# Nanobody mutations against a DUF167 domain-containing protein

The target is a DUF167 domain-containing protein from the Parcubacteria group.

Target sequence: MKEYRIKVLAEQKRESVERARDGRLLVSVNAKRVEGRANERARGLVAEFLSVPVCDVSIVRGHNLPTKTIRVRTA

Starting nanobody, numbered sequentially along the chain: EVKLVESGGGLVQPGGSLRLSCAASGSTLVFAPMGWYRQTPGKQRDLVADINVLGGTKYGDSVKGRFTISRDNTKNTVYLQMNSLKPEDTAVYYCYGKAVASDKYWGQGTQVTVSS

Structure prediction before any mutation:
Amino acid sequence: MKEYRIKVLAEQKRESVERARDGRLLVSVNAKRVEGRANERARGLVAEFLSVPVCDVSIVRGHNLPTKTIRVRTA
Amino acid sequence: EVKLVESGGGLVQPGGSLRLSCAASGSTLVFAPMGWYRQTPGKQRDLVADINVLGGTKYGDSVKGRFTISRDNTKNTVYLQMNSLKPEDTAVYYCYGKAVASDKYWGQGTQVTVSS
Repeated sequence: MKEYRIKVLAEQKRESVERARDGRLLVSVNAKRVEGRANERARGLVAEFLSVPVCDVSIVRGHNLPTKTIRVRTA
Repeated sequence: EVKLVESGGGLVQPGGSLRLSCAASGSTLVFAPMGWYRQTPGKQRDLVADINVLGGTKYGDSVKGRFTISRDNTKNTVYLQMNSLKPEDTAVYYCYGKAVASDKYWGQGTQVTVSS
């Protein structure tokens, strides 16, 4: 398994994954920052980015913070 | 504006080697797959090699065992080591990358010519 640090920017017009200067991934999502919606969409973008099923991508720390740790199941 | 810039093409004799490079510039955007296609006149672009951010690779059947793709995960840079080149490898080689939630990006292409 691999772990990644990401920062999620909710309520963005355009969705993207970009590299921050500090090595984190900046994940911009169109979803609202409510009821786990931004987290769910961020998982989707990270899954696309890594070419893995979304079920293999989980947030293991920082559920309620913009900066999160993502754990990825690599077969 | 994001640009993919290829380098390393040229003329080489059969059996020779070349190393192509492709760098994305002008953005913090990260390309999920990056890779190479090639095209001869009058034909469609064919996959040469493709690599994702986890290091998973795909190769076209005609280049397996001869070409090796690699990528620098700290940069949007991909490399193609081409060994045991044959005249049929002669083509324009296009760098390719796709960002999440976006269209594909293509380089302008670099000519590789293998002839004696």

Every structure and binding effect described here is a computed prediction, not a measurement.

## F31A

Is binding predicted to be tighter or looser after F31A than in the reference, the best design so far?

Result: Looser. The mutation cuts an aromatic side chain in the binder's CDR1 down to a methyl group. Neither this candidate nor the starting design has a reliable pose on the target, so no particular contact explains the loss.

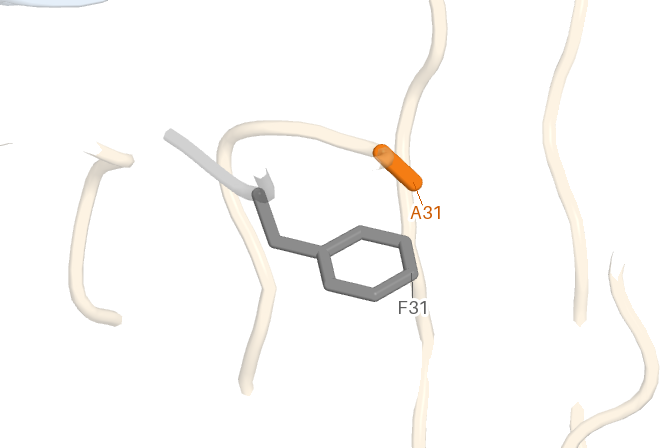
F31A, with no target residue close enough to draw; close-ups show old side chains in gray, new ones in orange and target residues in blue. Only one of the repeated predictions is pictured each time, with dashes for its possible hydrogen bonds; the description keeps to bonds found in a majority of the models.

## T28D and V53F

Would T28D with V53F hurt how this binder sticks to the target?

Result: Yes, the pair is predicted to hurt. CDR1 gains a negative charge and CDR2 a bulky ring. The pose remains uncertain, and either mutation could be responsible.

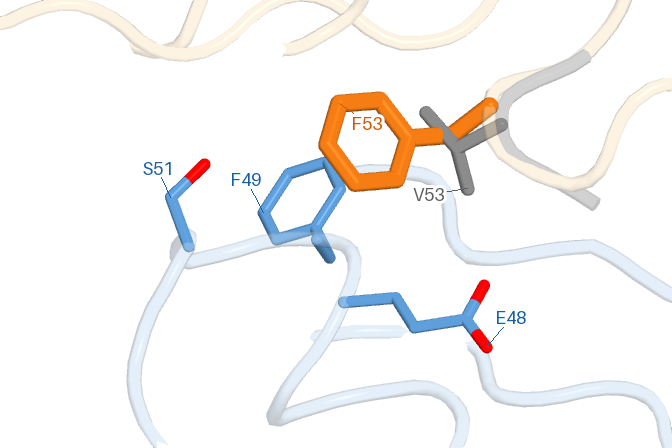
V53F near target E48, F49 and S51, with the old binder laid onto the new pose.

## A32W

What happens to predicted binding in the A32W candidate?

Result: It goes down. Tryptophan may be too large for this small CDR1 position, although there is no dependable pose to confirm crowding.

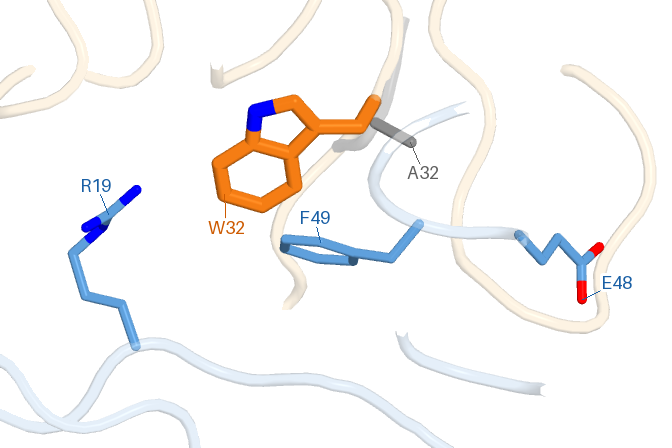
A32W with target R19, E48 and F49.

## V30T and F31L

True or false: the candidate with V30T and F31L is predicted to bind less tightly than the reference.

Result: False; computed binding is roughly equal. In CDR1, threonine keeps valine's shape while adding a hydroxyl, and leucine keeps position 31 hydrophobic. The binder still finds no settled placement, and the reference stays.

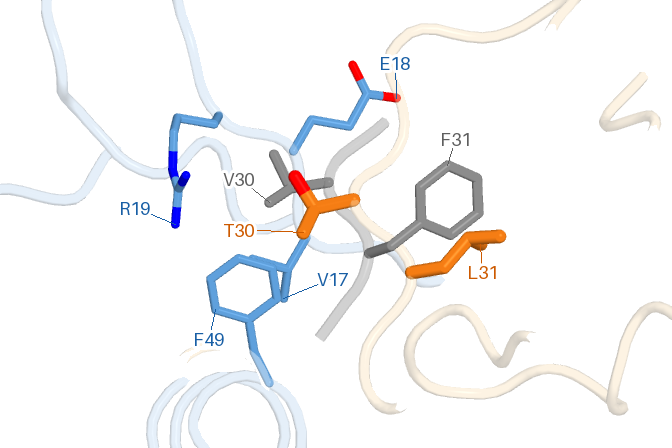
V30T and F31L with target V17, E18, R19 and F49.

## L54A and V100I

How do L54A and V100I together affect recognition of the target?

Result: Recognition is predicted to suffer. CDR2 loses hydrophobic surface while CDR3 gains a little. With docking unresolved, their effects cannot be separated.

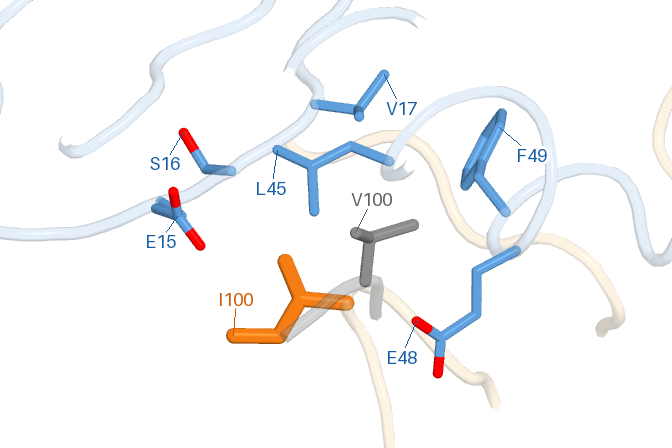
V100I with target E15, S16, V17, L45, E48 and F49.

## V30I and V53L

Tighter or looser binding after V30I and V53L?

Result: Looser, by prediction. A valine in CDR1 and another in CDR2 each grow by one carbon. The extra bulk yields no trustworthy pose, leaving the cause open.

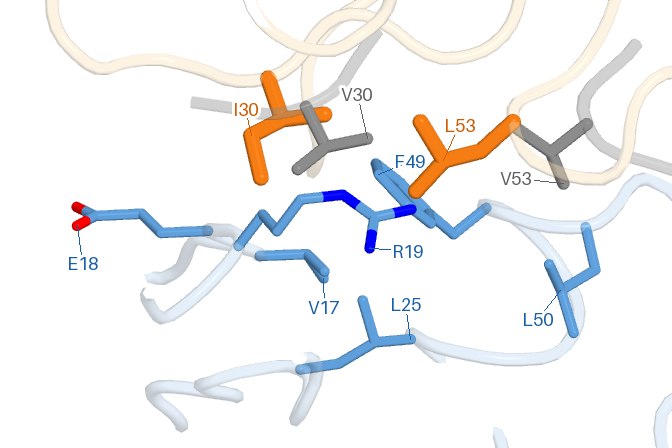
V30I and V53L with target V17, E18, R19, L25, F49 and L50.

## V100T

Would V100T weaken the binder's hold on the target?

Result: Yes, it is expected to. Threonine is about the size of valine but polar, which suggests that this CDR3 position prefers a nonpolar group. The placement is too uncertain to check that against contacts.

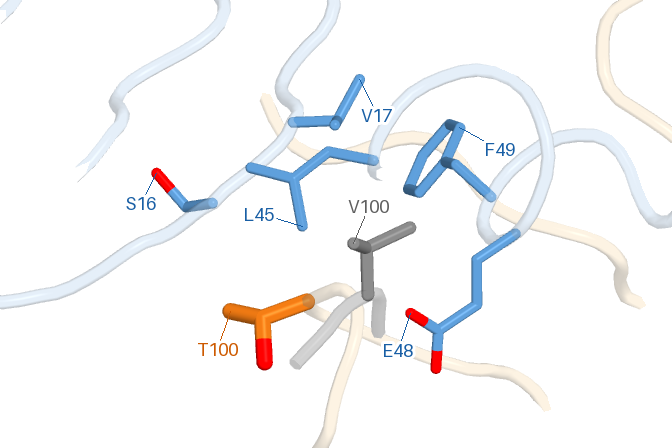
V100T with target S16, V17, L45, E48 and F49.

## N52G

What happens to binding in the N52G candidate?

Result: It likely stays put. Removing this CDR2 amide makes little difference to a binder that has no defined pose either way. The reference keeps N52.

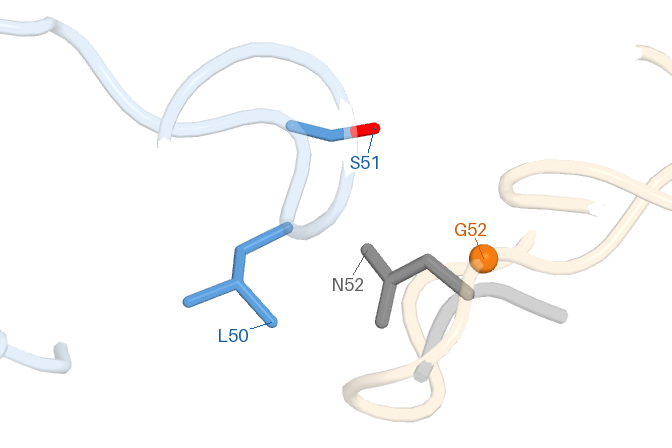
N52G with target L50 and S51.

## L29I and V100M

True or false: L29I with V100M gives weaker predicted binding than the reference.

Result: True. Branching moves closer to the backbone at CDR1 position 29, and CDR3 receives a longer, flexible side chain. No reliable contacts emerge to show which matters.

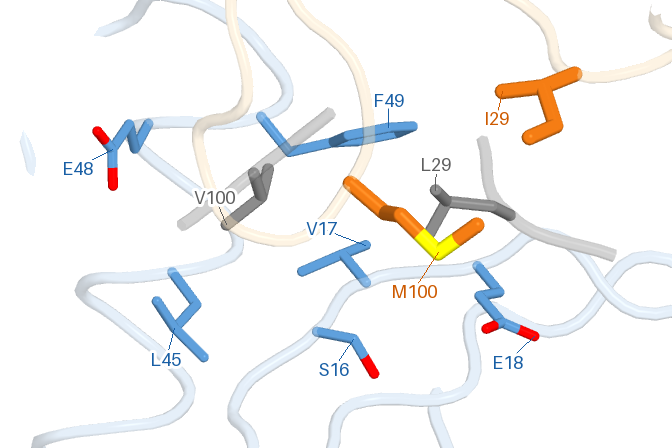
L29I and V100M with target S16, V17, E18, L45, E48 and F49.

## L29E and A101I

What do L29E and A101I do to recognition of the target?

Result: Modelled recognition suffers. The candidate puts an acid in CDR1 and a branched hydrophobic residue in CDR3. Its docking stays unsettled, so the loss is unexplained.

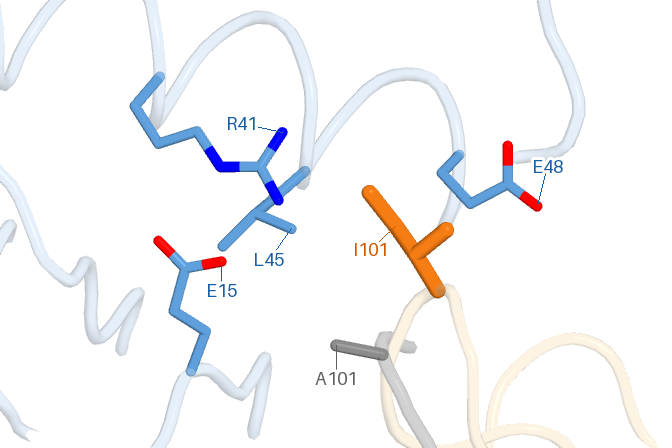
A101I with target E15, R41, L45 and E48.

## F31I and A32N

Is binding tighter or looser after F31I and A32N?

Result: It is computed to be looser. CDR1 loses its aromatic ring and gains a polar amide next door. As with A32W, enlarging position 32 accompanies a decline, but here F31I could be the cause, and no clear pose settles it.

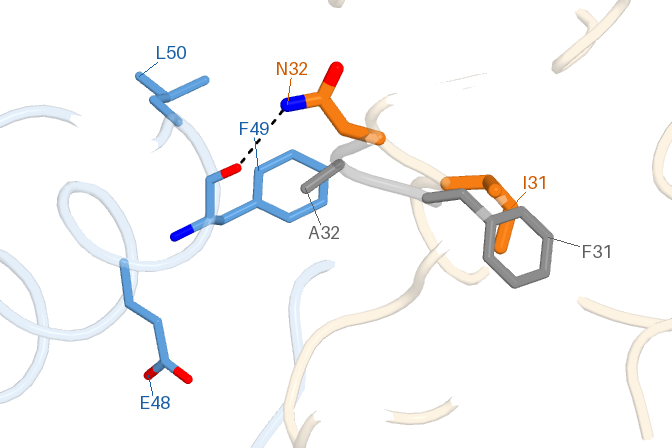
F31I and A32N with target E48, F49 and L50.

## V100F

Would V100F hurt binding?

Result: Yes, it is predicted to. Taken with V100T, this suggests that CDR3 position 100 needs to be both nonpolar and compact. The paired isoleucine and methionine candidates fit that inference, though none of these has a secure pose.

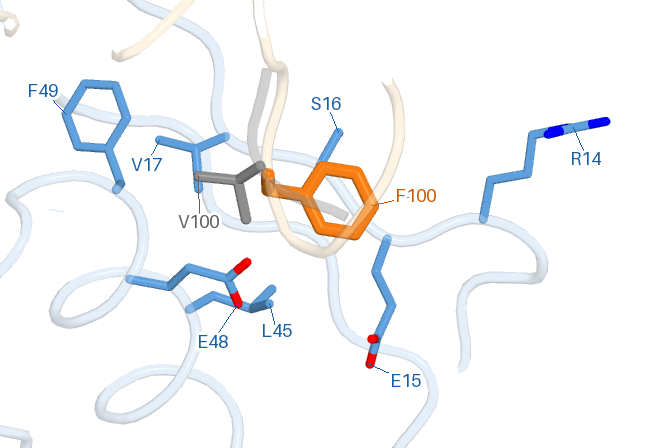
V100F with target R14, E15, S16, V17, L45, E48 and F49.

## L29Q

What becomes of binding in the L29Q candidate?

Result: It likely stays about the same. The new CDR1 glutamine rests against target S16, a reasonable neighbor for a polar amide, where the leucine had no definable contacts. That brings no clear predicted gain, so the starting design remains the reference.

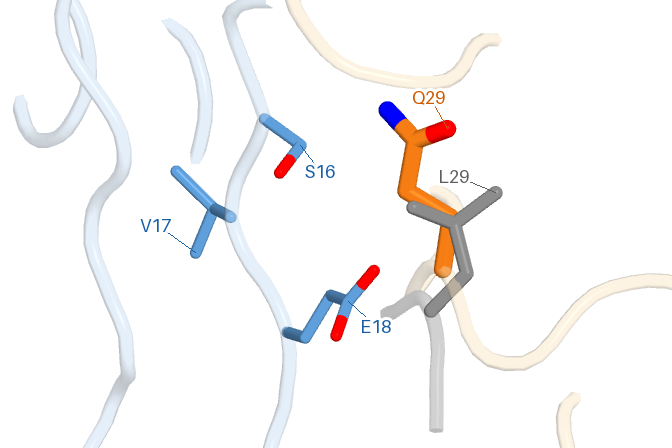
L29Q with target S16, V17 and E18.

## L29W and V30A

True or false: the candidate with L29W and V30A is predicted to bind less tightly than the reference.

Result: False; it is predicted to bind more tightly. CDR1, previously without a settled position, now meets a target strand. Binder W29 lies against target E18 and hydrogen bonds to it, as tryptophan's broad ring and NH group allow. Binder A30 nestles against target V17 on that strand and F49 on a helix.

A small methyl group may let the loop approach this hydrophobic patch more closely than valine, threonine or isoleucine does. Neither mutation is tested alone, so the credit is shared, and both enter the new reference.

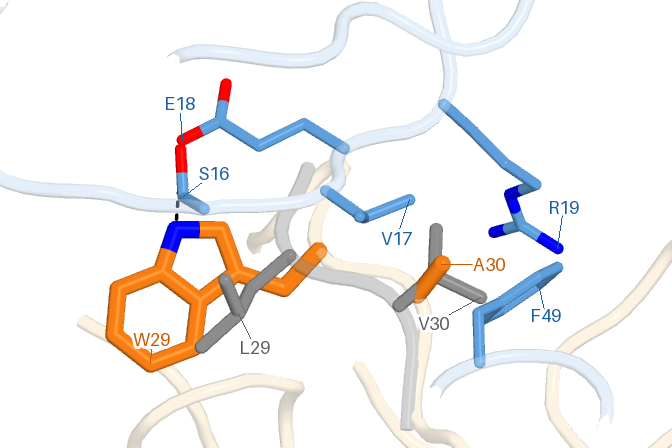
L29W and V30A with target S16, V17, E18, R19 and F49.

## L54F and A101N

How is recognition of the target affected by L54F and A101N?

Result: It is predicted to suffer greatly. In the reference, binder L54 in CDR2 leans on target L50, and the backbone of A101 in CDR3 hydrogen bonds to target E48. The candidate loses its defined pose. A rigid ring may fit poorly where leucine meets leucine, or asparagine may disturb the CDR3 backbone.

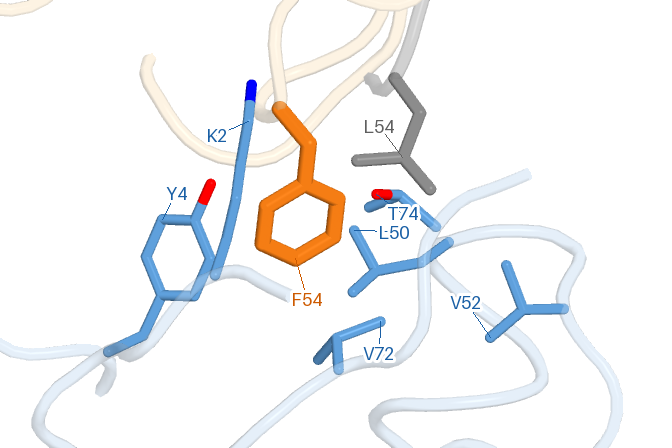
L54F with target K2, Y4, L50, V52, V72 and T74.

## A32P and N52L

Tighter or looser predicted binding after A32P and N52L?

Result: Much looser. Binder A32 in the reference sits against target F49, and N52 against target S51. After the mutations, the binder can no longer be placed reliably. Proline may distort CDR1 by restricting its backbone, while leucine offers a greasy group to a polar serine. Either could account for the loss.

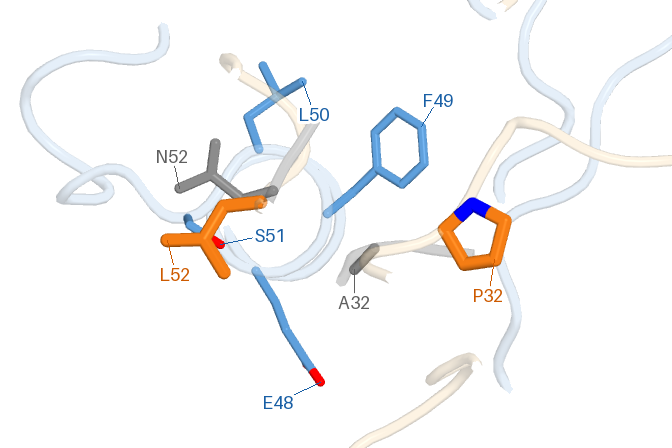
A32P and N52L near target E48, F49, L50 and S51, with the candidate laid onto the earlier design's pose.

## P33I and A101K

Would P33I with A101K hurt how the binder sticks?

Result: No, the pair should help, according to the prediction. In CDR1, P33 makes no lasting target contact, and I33 only grazes target S51. In CDR3, position 101 gives up its backbone hydrogen bond to target E48, and the lysine lies against target E15. That acidic neighbor suits it, although the like charge of target R41 is also close.

Elsewhere, binder A30 gains packing against target E18, while W29 loses both its packing and its hydrogen bond there. The salt bridge from binder K98 to target E48 also goes. These mixed changes do not readily explain the gain; replacing proline may let CDR1 settle differently. Both mutations are carried forward.

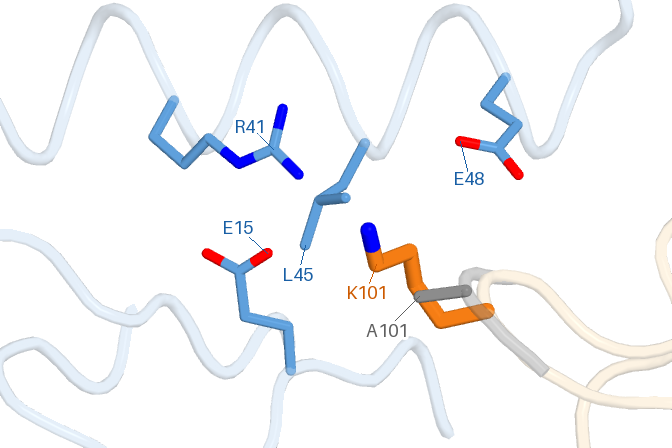
A101K with target E15, R41, L45 and E48.

## D103G

What happens to binding in the D103G candidate?

Result: It is predicted to fall sharply. Neither aspartate nor glycine at this CDR3 position keeps in contact with the target, yet binder N52, over in CDR2, loses its packing against target S51. The effect is probably indirect: aspartate may help hold the loop in shape, whereas glycine makes it more flexible. The reference keeps D103.

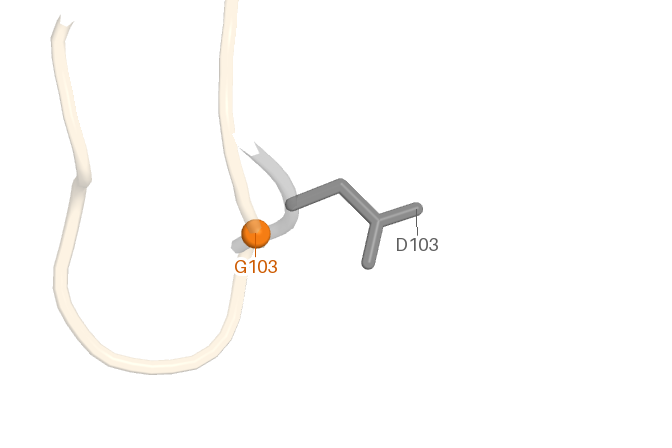
D103G, with no target residue close enough to draw.

## W29I

True or false: the W29I candidate is predicted to bind less tightly than the reference.

Result: False; modelled binding is tighter. In the reference, W29 only brushes target R19, and I29 likewise just reaches target V17. The gains lie elsewhere: binder A30 forms a backbone-to-backbone hydrogen bond with V17, and the backbone of K101 bonds to target E48.

With tryptophan no longer engaging E18, a smaller residue that favors an extended backbone may help CDR1 line up with the target strand. Isoleucine here accompanies a predicted loss when paired with V100M in the starting design, so its benefit may depend on the surrounding sequence. This candidate becomes the reference.

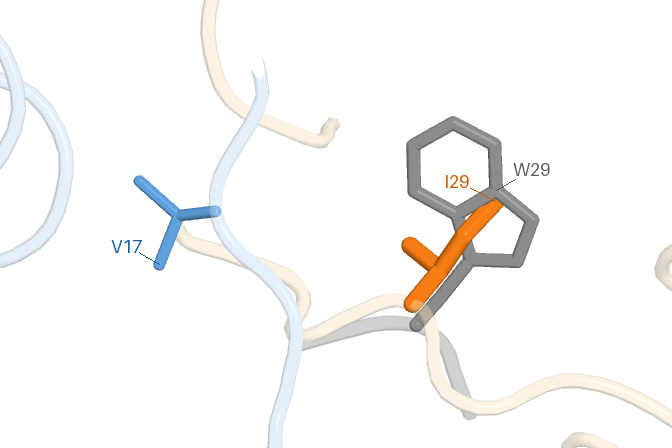
W29I with target V17.

## What this target wants from a binder

The best design overall carries L29I, V30A, P33I and A101K. Its predicted binding is far better than that of the start, though its modelled interface is only moderately certain.

Final sequence: EVKLVESGGGLVQPGGSLRLSCAASGSTIAFAIMGWYRQTPGKQRDLVADINVLGGTKYGDSVKGRFTISRDNTKNTVYLQMNSLKPEDTAVYYCYGKAVKSDKYWGQGTQVTVSS

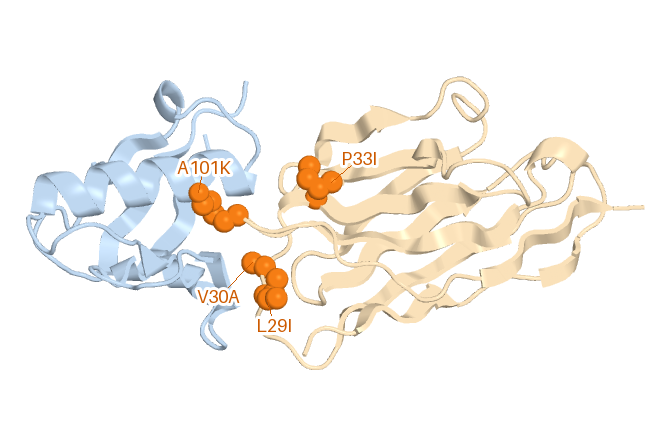
The whole final complex, with the target pale blue, the binder pale orange and side chains that differ from the start as orange spheres.

The predictions favor a CDR1 that pairs with the target strand, backbone to backbone: binder T28 with target R19, and A30 with V17. Small side chains appear to suit positions 30 and 32, both of which touch target F49, with A30 also against V17 and E18. Isoleucine is preferred to tryptophan at 29 in the final setting.

They also favor medium-sized aliphatic residues against the target helix. Binder V53 meets F49 and L50, L54 meets L50 and the loop residue T74, and V100 meets L45, E48 and F49 as well as V17. At the polar margins, binder N52 rests on target S51, while K101 lies along L45 and bonds to E48 through its backbone, despite nearby R41. K101 and I33 are supported only as a pair.

The predictions argue against a polar or aromatic residue at 100, tryptophan at 32 and alanine at 31, all judged before the binder has a settled pose. The largest computed losses come from L54F with A101N, A32P with N52L, and D103G, which shows that a residue can matter without steadily touching the target.